# Side chain by side chain: a minibinder against stringent starvation protein B

The binder covered a largely hydrophobic stretch of strands on stringent starvation protein B from Campylobacterales, bordered by loops and helices bearing charged side chains.

Target sequence: MLDSVINNKEFTQMMQKHIQELIIHFFQKEQNFGILCKIEDALFEPSLPEDIVSEFRPLTLFFLAGYTFETAHIQDNNLVFEAGFGTENFGSLVHVPLVSIMQIIVDETPVMINLAIYQPEDVPTKVSDKKGEKNSMASFLSNPENSRFVKDKK

Starting binder, 80 residues: PTAAELLQALLELTSREIREVFKRLAPRQRRYEELKARLEAGPGGEEAARLRAEEKSLDAAPSNMSDEFHDLYEAFRRAL

Computed backbone of the complex, before any changes:
């Protein structure tokens, strides 16, 4: 019963839409939040060094506050934000598919749980930076909706 | 244990682990807010550059969930 619900394509699409609406609501309220996500589904631009990637565990928490929150936006069914990694603060633009967000967390409490597990295609694979769908600082900056969310200007 | 009991345990563990993450992040958030306020005061170019570099170093880093969390999640998935 539960398994058939969470494996259902339409359920996954409904959860994606709810996740998007909730995140947009938090952006409008300037409410910081965390996400728990499947890191294997994330895309990093530029790609991260291997010694950083090797430290990730399959379920990873990102907390969007401060600069990371101020750079955050939604694009093409992804939550996109800038984060720094490692002791040298290697900067990368992170793309997390909305369907790969398993929880949204406010303060210390999950306020949304996405149990959907439908995978329309078998997936390997790759977060491929060679084909790096968008190279994408240029693409990011050319979208006028994003300039309202990017704080930086200096 | 049932899937419902495992999900309840997973949610309680999430809250405990996130509380520890927030304890580590609170000083960084306070420093970030201080840096923003100082940058808004219009410091000179060299000081502004140092403050912007520090501000960017306070980007949120990812936090991994514990091994206990991953084990409980896998047990939940098996109980479905």
């Amino acid at each position: 019963m539960l398994d058939s619900v969470i494996n259902n394509k339409e359920f996954t699409q409904m959860m994606q839409k709810h996740i998007q609406e909730l995140i947009i609501h938090f952006f409008q309220k300037e409410q910081n939040f965390g996400i728990l996500c499947k890191i294997e589904d994330a895309l990093f631009e530029p790609s991260l060094p291997e010694d950083i990637v090797s430290e990730f565990r399959p379920l990873t928490l990102f907390f969007l506050a401060g600069y990371t929150f101020e750079t955050a936006h939604i694009q093409d069914n992804n939550l996109v934000f800038e984060a720094g990694f490692g002791t040298e603060n290697f900067g990368s633009l992170v793309h997390v598919p909305l369907v790969s967000i398993m929880q949204i967390i406010v303060d210390e409490t999950p306020v949304m749980i996405n149990l959907a597990i439908y995978q329309p295609e078998d997936v390997p694979t790759k977060v491929s930076d060679k084909k790096g769908e968008k190279n994408s600082m240029a693409s990011f900056l050319s979208n006028p909706e994003n300039s309202r969310f990017v704080k930086d200007k200096k | 244990p049932t899937a419902a009991e495992l999900l309840q345990a997973l949610l309680e563990l999430t809250s405990r682990e996130i509380r520890e993450v927030f304890k580590r992040l609170a000083p960084r958030q306070r420093r970030y807010e201080e840096l923003k306020a100082r940058l808004e005061a219009g410091p000179g170019g060299e000081e502004a550059a140092r403050l912007r570099a520090e501000e960017k170093s306070l980007d949120a880093a990812p936090s991994n969930m514990s091994d206990e969390f991953h084990d409980l999640y896998e047990a939940f998935r098996r109980a479905l």

The binder's first helix lay across target L61, F63 and I105. The loop after its second helix ran along the target strand containing L59 to F63, and its third helix covered target L36, L59, M102 and L115. All structures and effects on binding here were computed, and none was measured. Each mutant was made from, and compared with, the best design so far, called the working design.

## The central loop and its flanking helices

The loop change S63->M was predicted to be neutral. Binder S63 touched target L61 and shared a backbone hydrogen bond with it. Methionine kept that bond, which requires no particular side chain, although the packing disappeared, as did a hydrogen bond from the binder's A60 backbone to target T68. Serine stayed.

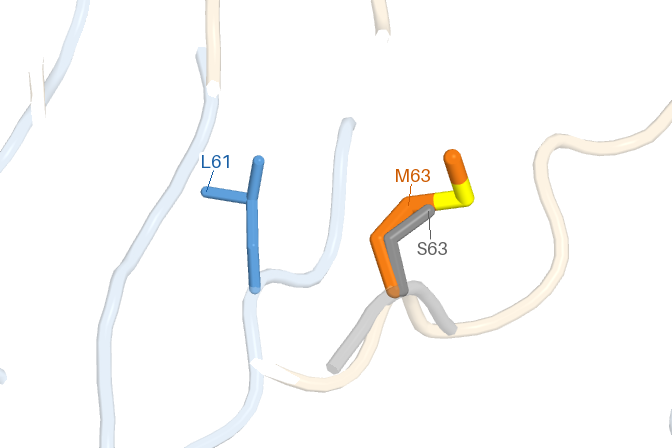
S63->M beside target L61, with the old side chain in gray, the new one in orange and the target in blue. In every panel, a dashed line is a polar contact in that particular model; the description keeps to bonds found in a majority of the models.

Predicted affinity decreased when V21->M, K36->R, M65->V and H70->V were combined. Binder V21 had touched target L61, K36 had paired with target E70, and M65 and H70 had both rested against target L59. The shorter valines may have left that strand poorly covered, but the mutant could not be placed reliably on the target, and it was dropped.

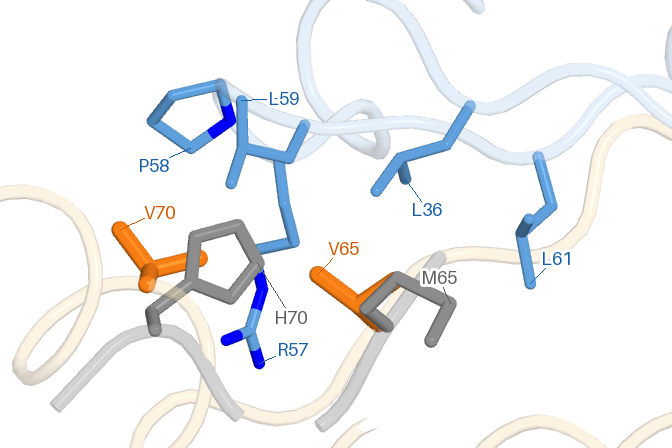
M65->V and H70->V with target L36, R57, P58, L59 and L61.

Together, R19->H, Y32->F, A60->I and P62->I were predicted to be strongly deleterious. The original residues had supplied, respectively, a salt bridge to target E108, a hydrogen bond to target E70, contact with target T68 and packing among target F56, F62 and F85. No dependable complex emerged, so lost polar groups and a crowded loop both remained possible causes.

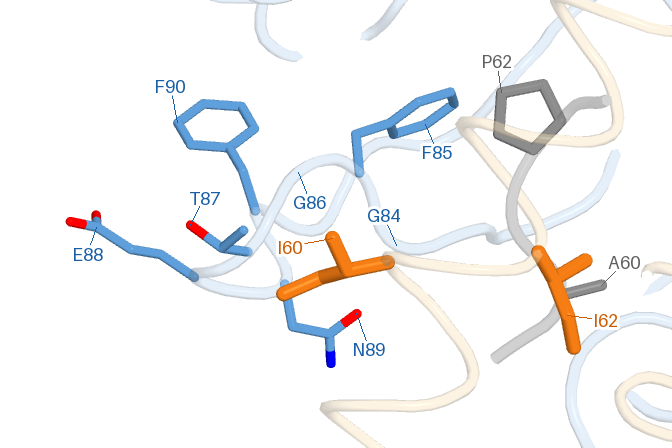
P62->I and A60->I laid onto the earlier design's pose, near target G84 to F90.

## The third helix and the loop leading into it

On its own, F69->W decreased predicted affinity. Binder F69 had sat against target L36 and L59. The larger indole may not fit that space, although the mutant's position was too uncertain to show a clash. The starting sequence remained the working design.

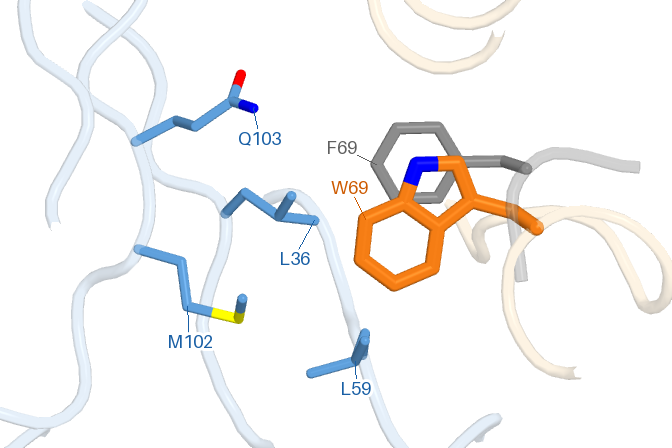
F69->W with target L36, L59, M102 and Q103.

Farther along the helix, R77->F increased predicted affinity. Arginine had made no lasting contact, whereas phenylalanine reached target I6 and I117. An aromatic ring probably suited these aliphatic side chains better than a charged group, extending the hydrophobic face of the helix. F77 entered the working design.

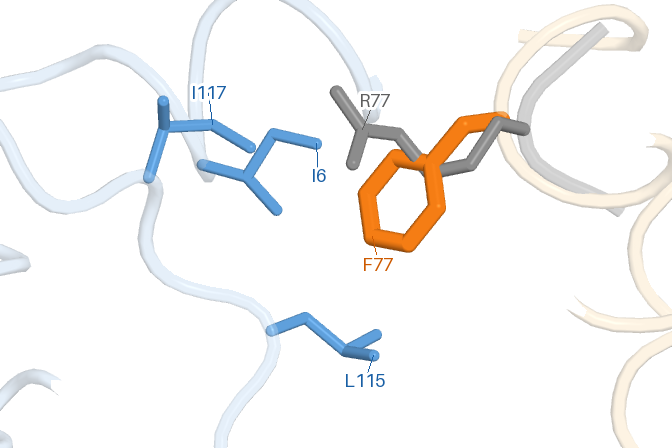
R77->F with target I6, L115 and I117.

Back in the loop, S63->A left predicted affinity essentially unchanged and was not kept. Alanine preserved the backbone hydrogen bond with target L61 and lay against that residue. Like methionine earlier, it suggested that the main chain mattered more here than the serine hydroxyl.

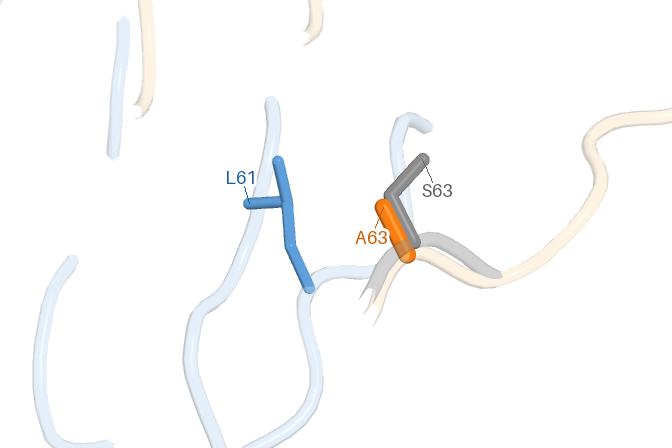
S63->A beside target L61.

A mutant carrying E55->Y, K56->V, M65->Q and F76->Q showed a large decrease in predicted affinity. Binder E55 had grazed target Y67, K56 had leaned on the same ring, and F76 had covered target L115. Binder M65 had lain against target L36 and L59. Polar glutamines plausibly suited those leucines poorly, but without a trustworthy structure the cause stayed open.

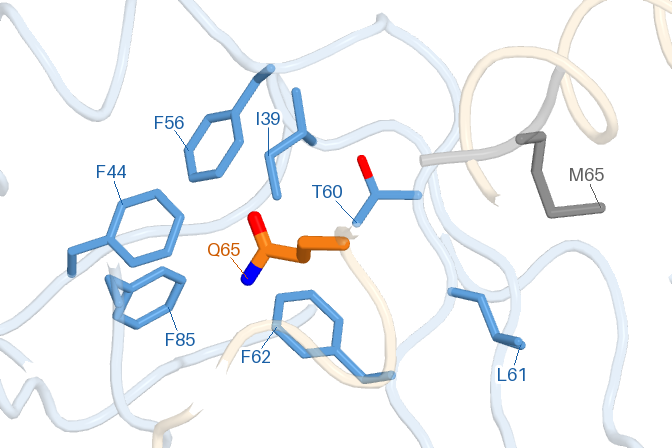
M65->Q laid onto the earlier design's pose, with target residues including F56, T60, F62 and F85.

## The turn out of the second helix

With E55->L and D59->R, predicted affinity increased greatly. Binder D59 had held a negative charge close to target E82. Arginine formed a salt bridge there instead, hydrogen-bonded to the side chain and backbone of target N89, and lay along target Y67, A83 and G84. New hydrogen bonds also joined the backbones of binder S57 and A60 to target N89 and G84, respectively.

Binder residue 55 only brushed target Y67 before and after, so replacing repulsion with attraction at 59 was the likelier explanation, though it was not tested alone. Both changes were carried forward.

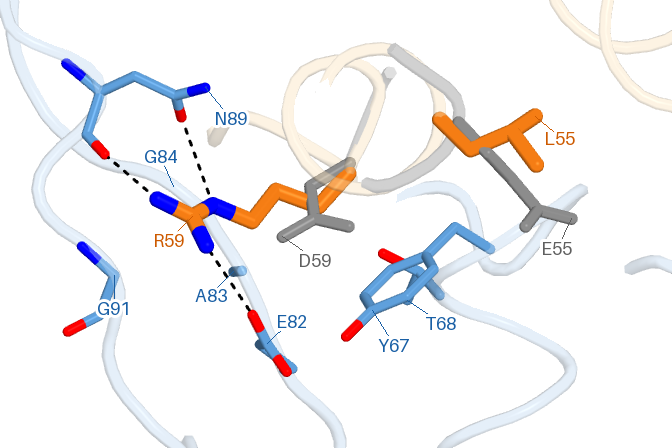
D59->R and E55->L with target residues including Y67, E82, G84 and N89.

Next door, A60->L was predicted to be neutral. Leucine traded packing against target T68 for contact with target F63 and A65, while its backbone still bonded to target T68 and G84. The extra hydrophobic contact brought no clear gain, and alanine stayed.

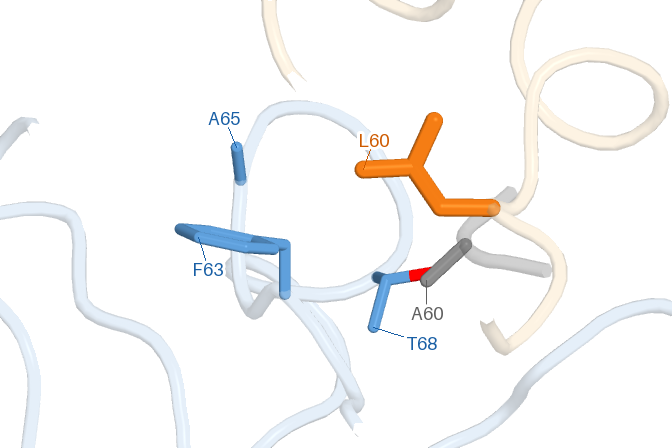
A60->L with target F63, A65 and T68.

## The first helix and the loop across the strands

The combination of L7->S, T14->K, F22->Y and M65->V was predicted to be highly deleterious. Binder position 7 still had no stable partner, K14 kept a hydrogen bond to target Q103, and Y22 added one to the backbone of target D107. Binder V65 held on to target L59 and touched T60, but lost methionine's reach to target L36 and L61. That loss may have contributed, as may the broken salt bridge between binder R19 and target E108.

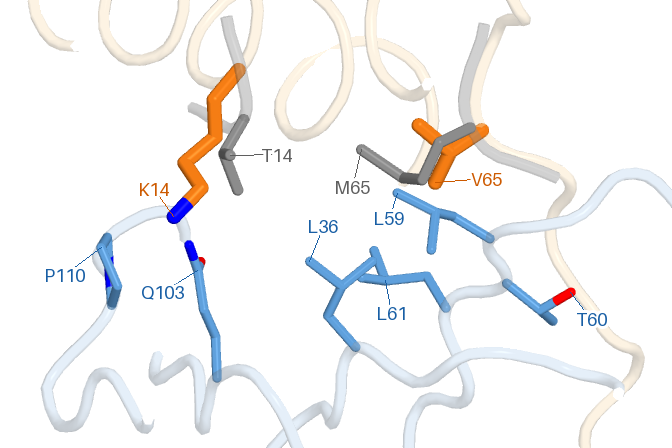
M65->V and T14->K with target L36, L59, T60, L61, Q103 and P110.

Pairing V21->A with P62->D sharply decreased predicted affinity. Binder residue 21 shifted from target L61 to F63, and the aspartate sat among target F56, F62 and F85. Burying a charge among aromatic rings while giving up proline's rigidity was probably costly, although the two changes were not separated.

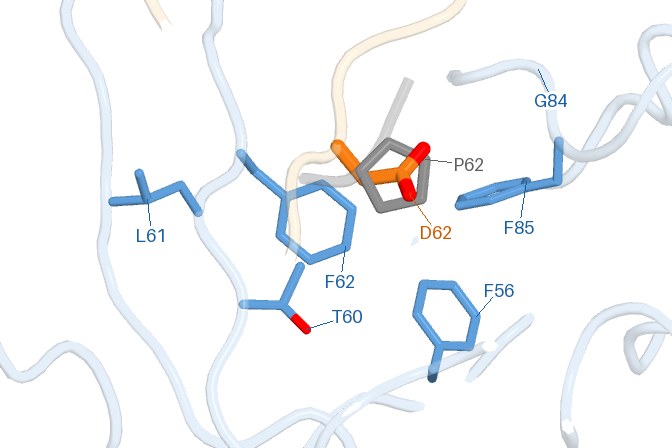
P62->D with target residues including F56, F62 and F85.

The single change A60->G was predicted to be deleterious. Glycine retained the backbone hydrogen bonds to target T68 and G84 but had no methyl group to set against T68, and binder R59 lost its bond to the side chain of target N89. Since leucine had been tolerated without that T68 packing, glycine's flexibility or its lack of any side chain seemed the better explanation.

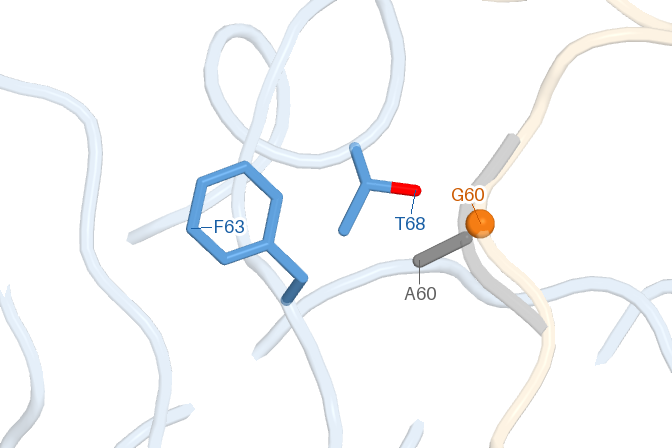
A60->G with target F63 and T68.

## The charged edges of the interface

Predicted affinity decreased steeply with L11->Y and R59->M. Tyrosine touched target I113 just as leucine had. Methionine covered the same target residues as arginine, but could form neither the salt bridge to target E82 nor the hydrogen bonds to target N89. This suggested that packing alone was insufficient at 59, though the tyrosine may also have carried a cost.

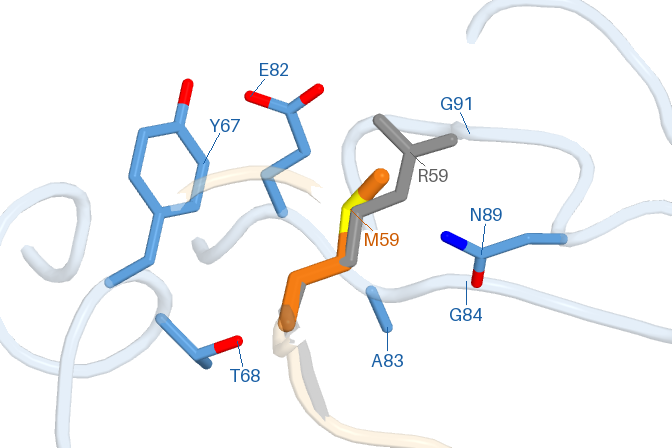
R59->M with target residues including Y67, E82, A83 and N89.

Changing L7->I alongside D67->E made little difference to predicted affinity. Binder I7 only skimmed target L115. Glutamate kept the negative charge at 67, but the salt bridge with target R57 gave way to a glancing contact. Neither change was adopted.

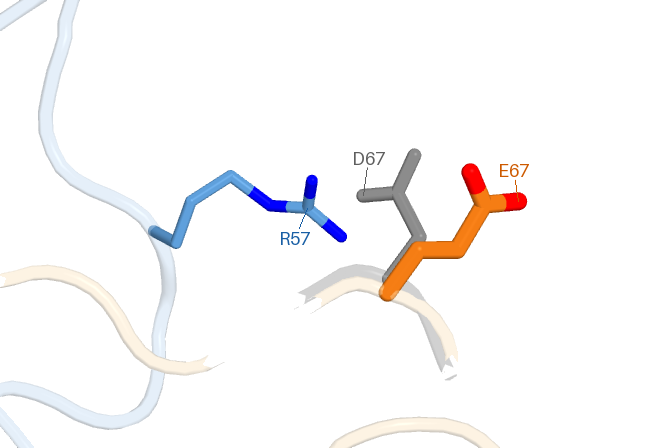
D67->E, from the mutant also carrying L7->I, beside target R57.

By itself, D67->E was also predicted to be neutral. The salt bridge to target R57 was again lost, implying that it contributed little, as is common for ion pairs exposed to water. The working design kept aspartate.

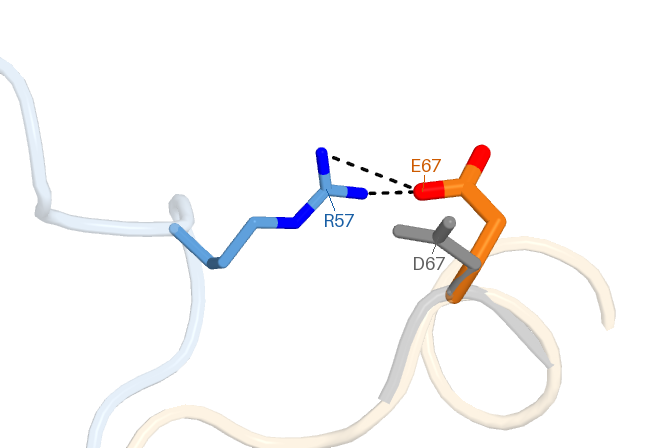
D67->E alone beside target R57.

For T14->F, K56->R, R59->I and D67->E together, the prediction was a large decrease in affinity. Binder F14 lay on target Q103, I105 and P110, and R56 took up a salt bridge with target E82. Binder I59, however, kept only its packing against target Y67 and A83. With D67->E neutral alone, the lost polar contacts at 59 were a plausible cause, for which a nearby arginine apparently did not compensate.

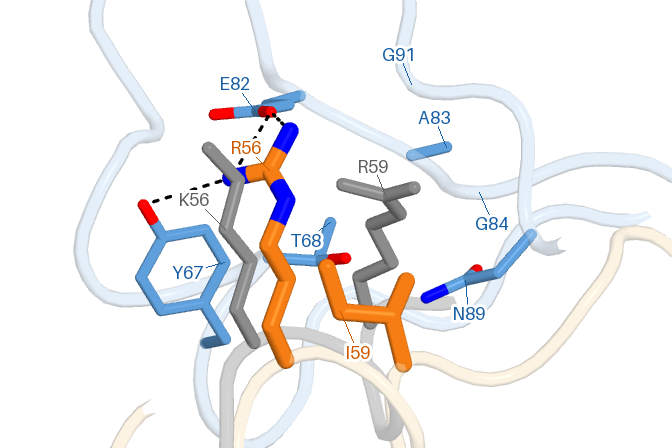
R59->I and K56->R with target residues including Y67, E82, A83 and N89.

The set Y32->M, R59->H, A60->L and F76->Y was predicted to be strongly deleterious. Histidine touched target A83 and G84 but bonded to neither E82 nor N89. Binder M32 lost the hydrogen bond to target E70, L60 lost the backbone bonds to target T68 and G84, and Y76 made only slight contact with target L2 and L115. The losses were too widespread to assign to one change.

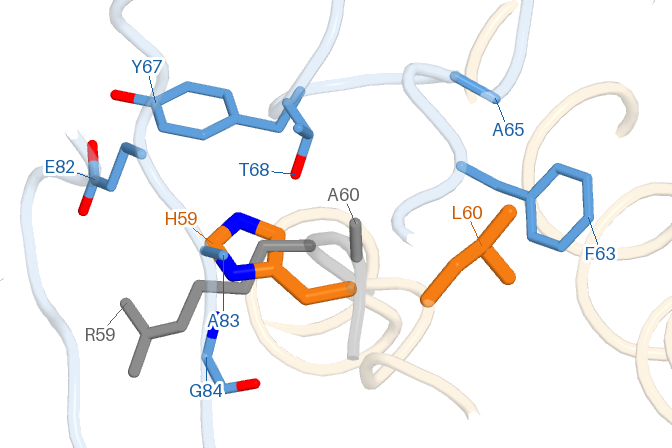
R59->H and A60->L with target residues including F63, T68, E82 and G84.

Combining I18->L, Q29->G, R59->K and D67->A greatly decreased predicted affinity. Lysine preserved the positive charge and much of the packing at 59, yet made no salt bridge to target E82 or hydrogen bond to target N89, perhaps because these needed arginine's broad guanidinium group. Binder L18 no longer reached target F63, G29 lost a marginal contact, and salt bridges to target R57, E70 and E108 vanished, so lysine was not the only suspect.

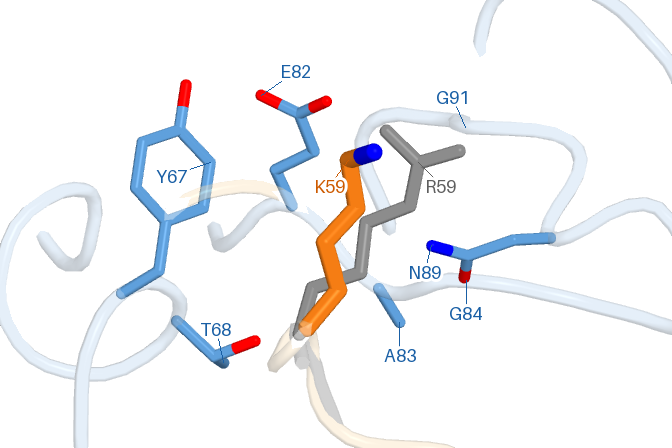
R59->K with target residues including Y67, E82, N89 and G91.

Combining I18->V, L55->M, A60->L and A61->P increased predicted affinity, and all four changes were kept. Binder V18 exchanged target F63 for L61, while binder L60 covered target F63 and A65 with its backbone bonds intact. Binder M55 and P61 hardly met the target, though proline may have stiffened the loop. Hydrogen bonds from binder Y32 to target E70 and from binder R59 to the target N89 side chain were lost. Because A60->L had been neutral alone, the gain presumably involved its companions, but the contacts did not reveal which.

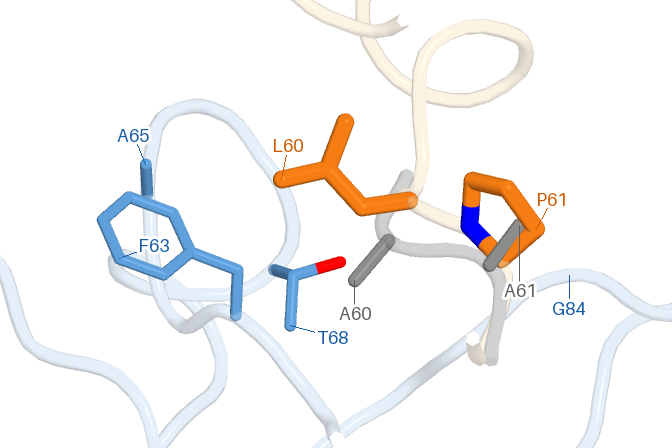
A60->L and A61->P with target F63, A65, T68 and G84.

## The interface as a whole

That mutant was the best design overall, with a confidently modelled interface and a predicted affinity far above that of the start. It differed from the starting binder by I18->V, E55->M, D59->R, A60->L, A61->P and R77->F.

Final sequence: PTAAELLQALLELTSREVREVFKRLAPRQRRYEELKARLEAGPGGEEAARLRAEMKSLRLPPSNMSDEFHDLYEAFFRAL

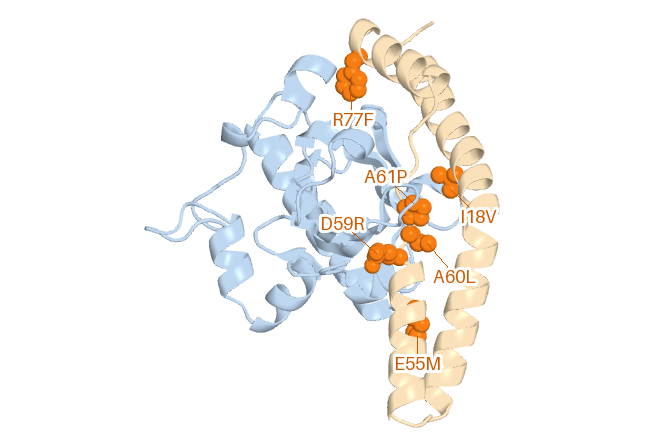
The whole final complex, with the target in pale blue, the binder in pale orange and side chains that differ from the start as orange spheres.

The predictions favored a binder whose loop bonded through its backbone to target L59, L61, T68 and G84, with arginine at binder position 59 engaging target E82 and N89. Around this, they favored hydrophobic coverage: alanine or leucine at binder 60, proline at 62 against the target's phenylalanines, methionine at 65 and phenylalanine at 69 over target L36 and L59, and phenylalanine at 77 near target I6. On the first helix, binder V18 and F22 covered target L61, F63 and I105. Binder positions 63 and 67 tolerated the single changes tried.

The predictions disfavored glycine at binder 60 and tryptophan at 69. On the less direct evidence of combined changes, they also argued against an acid at 62, a shorter or polar side chain at 65, and every alternative to arginine tried at 59, including lysine.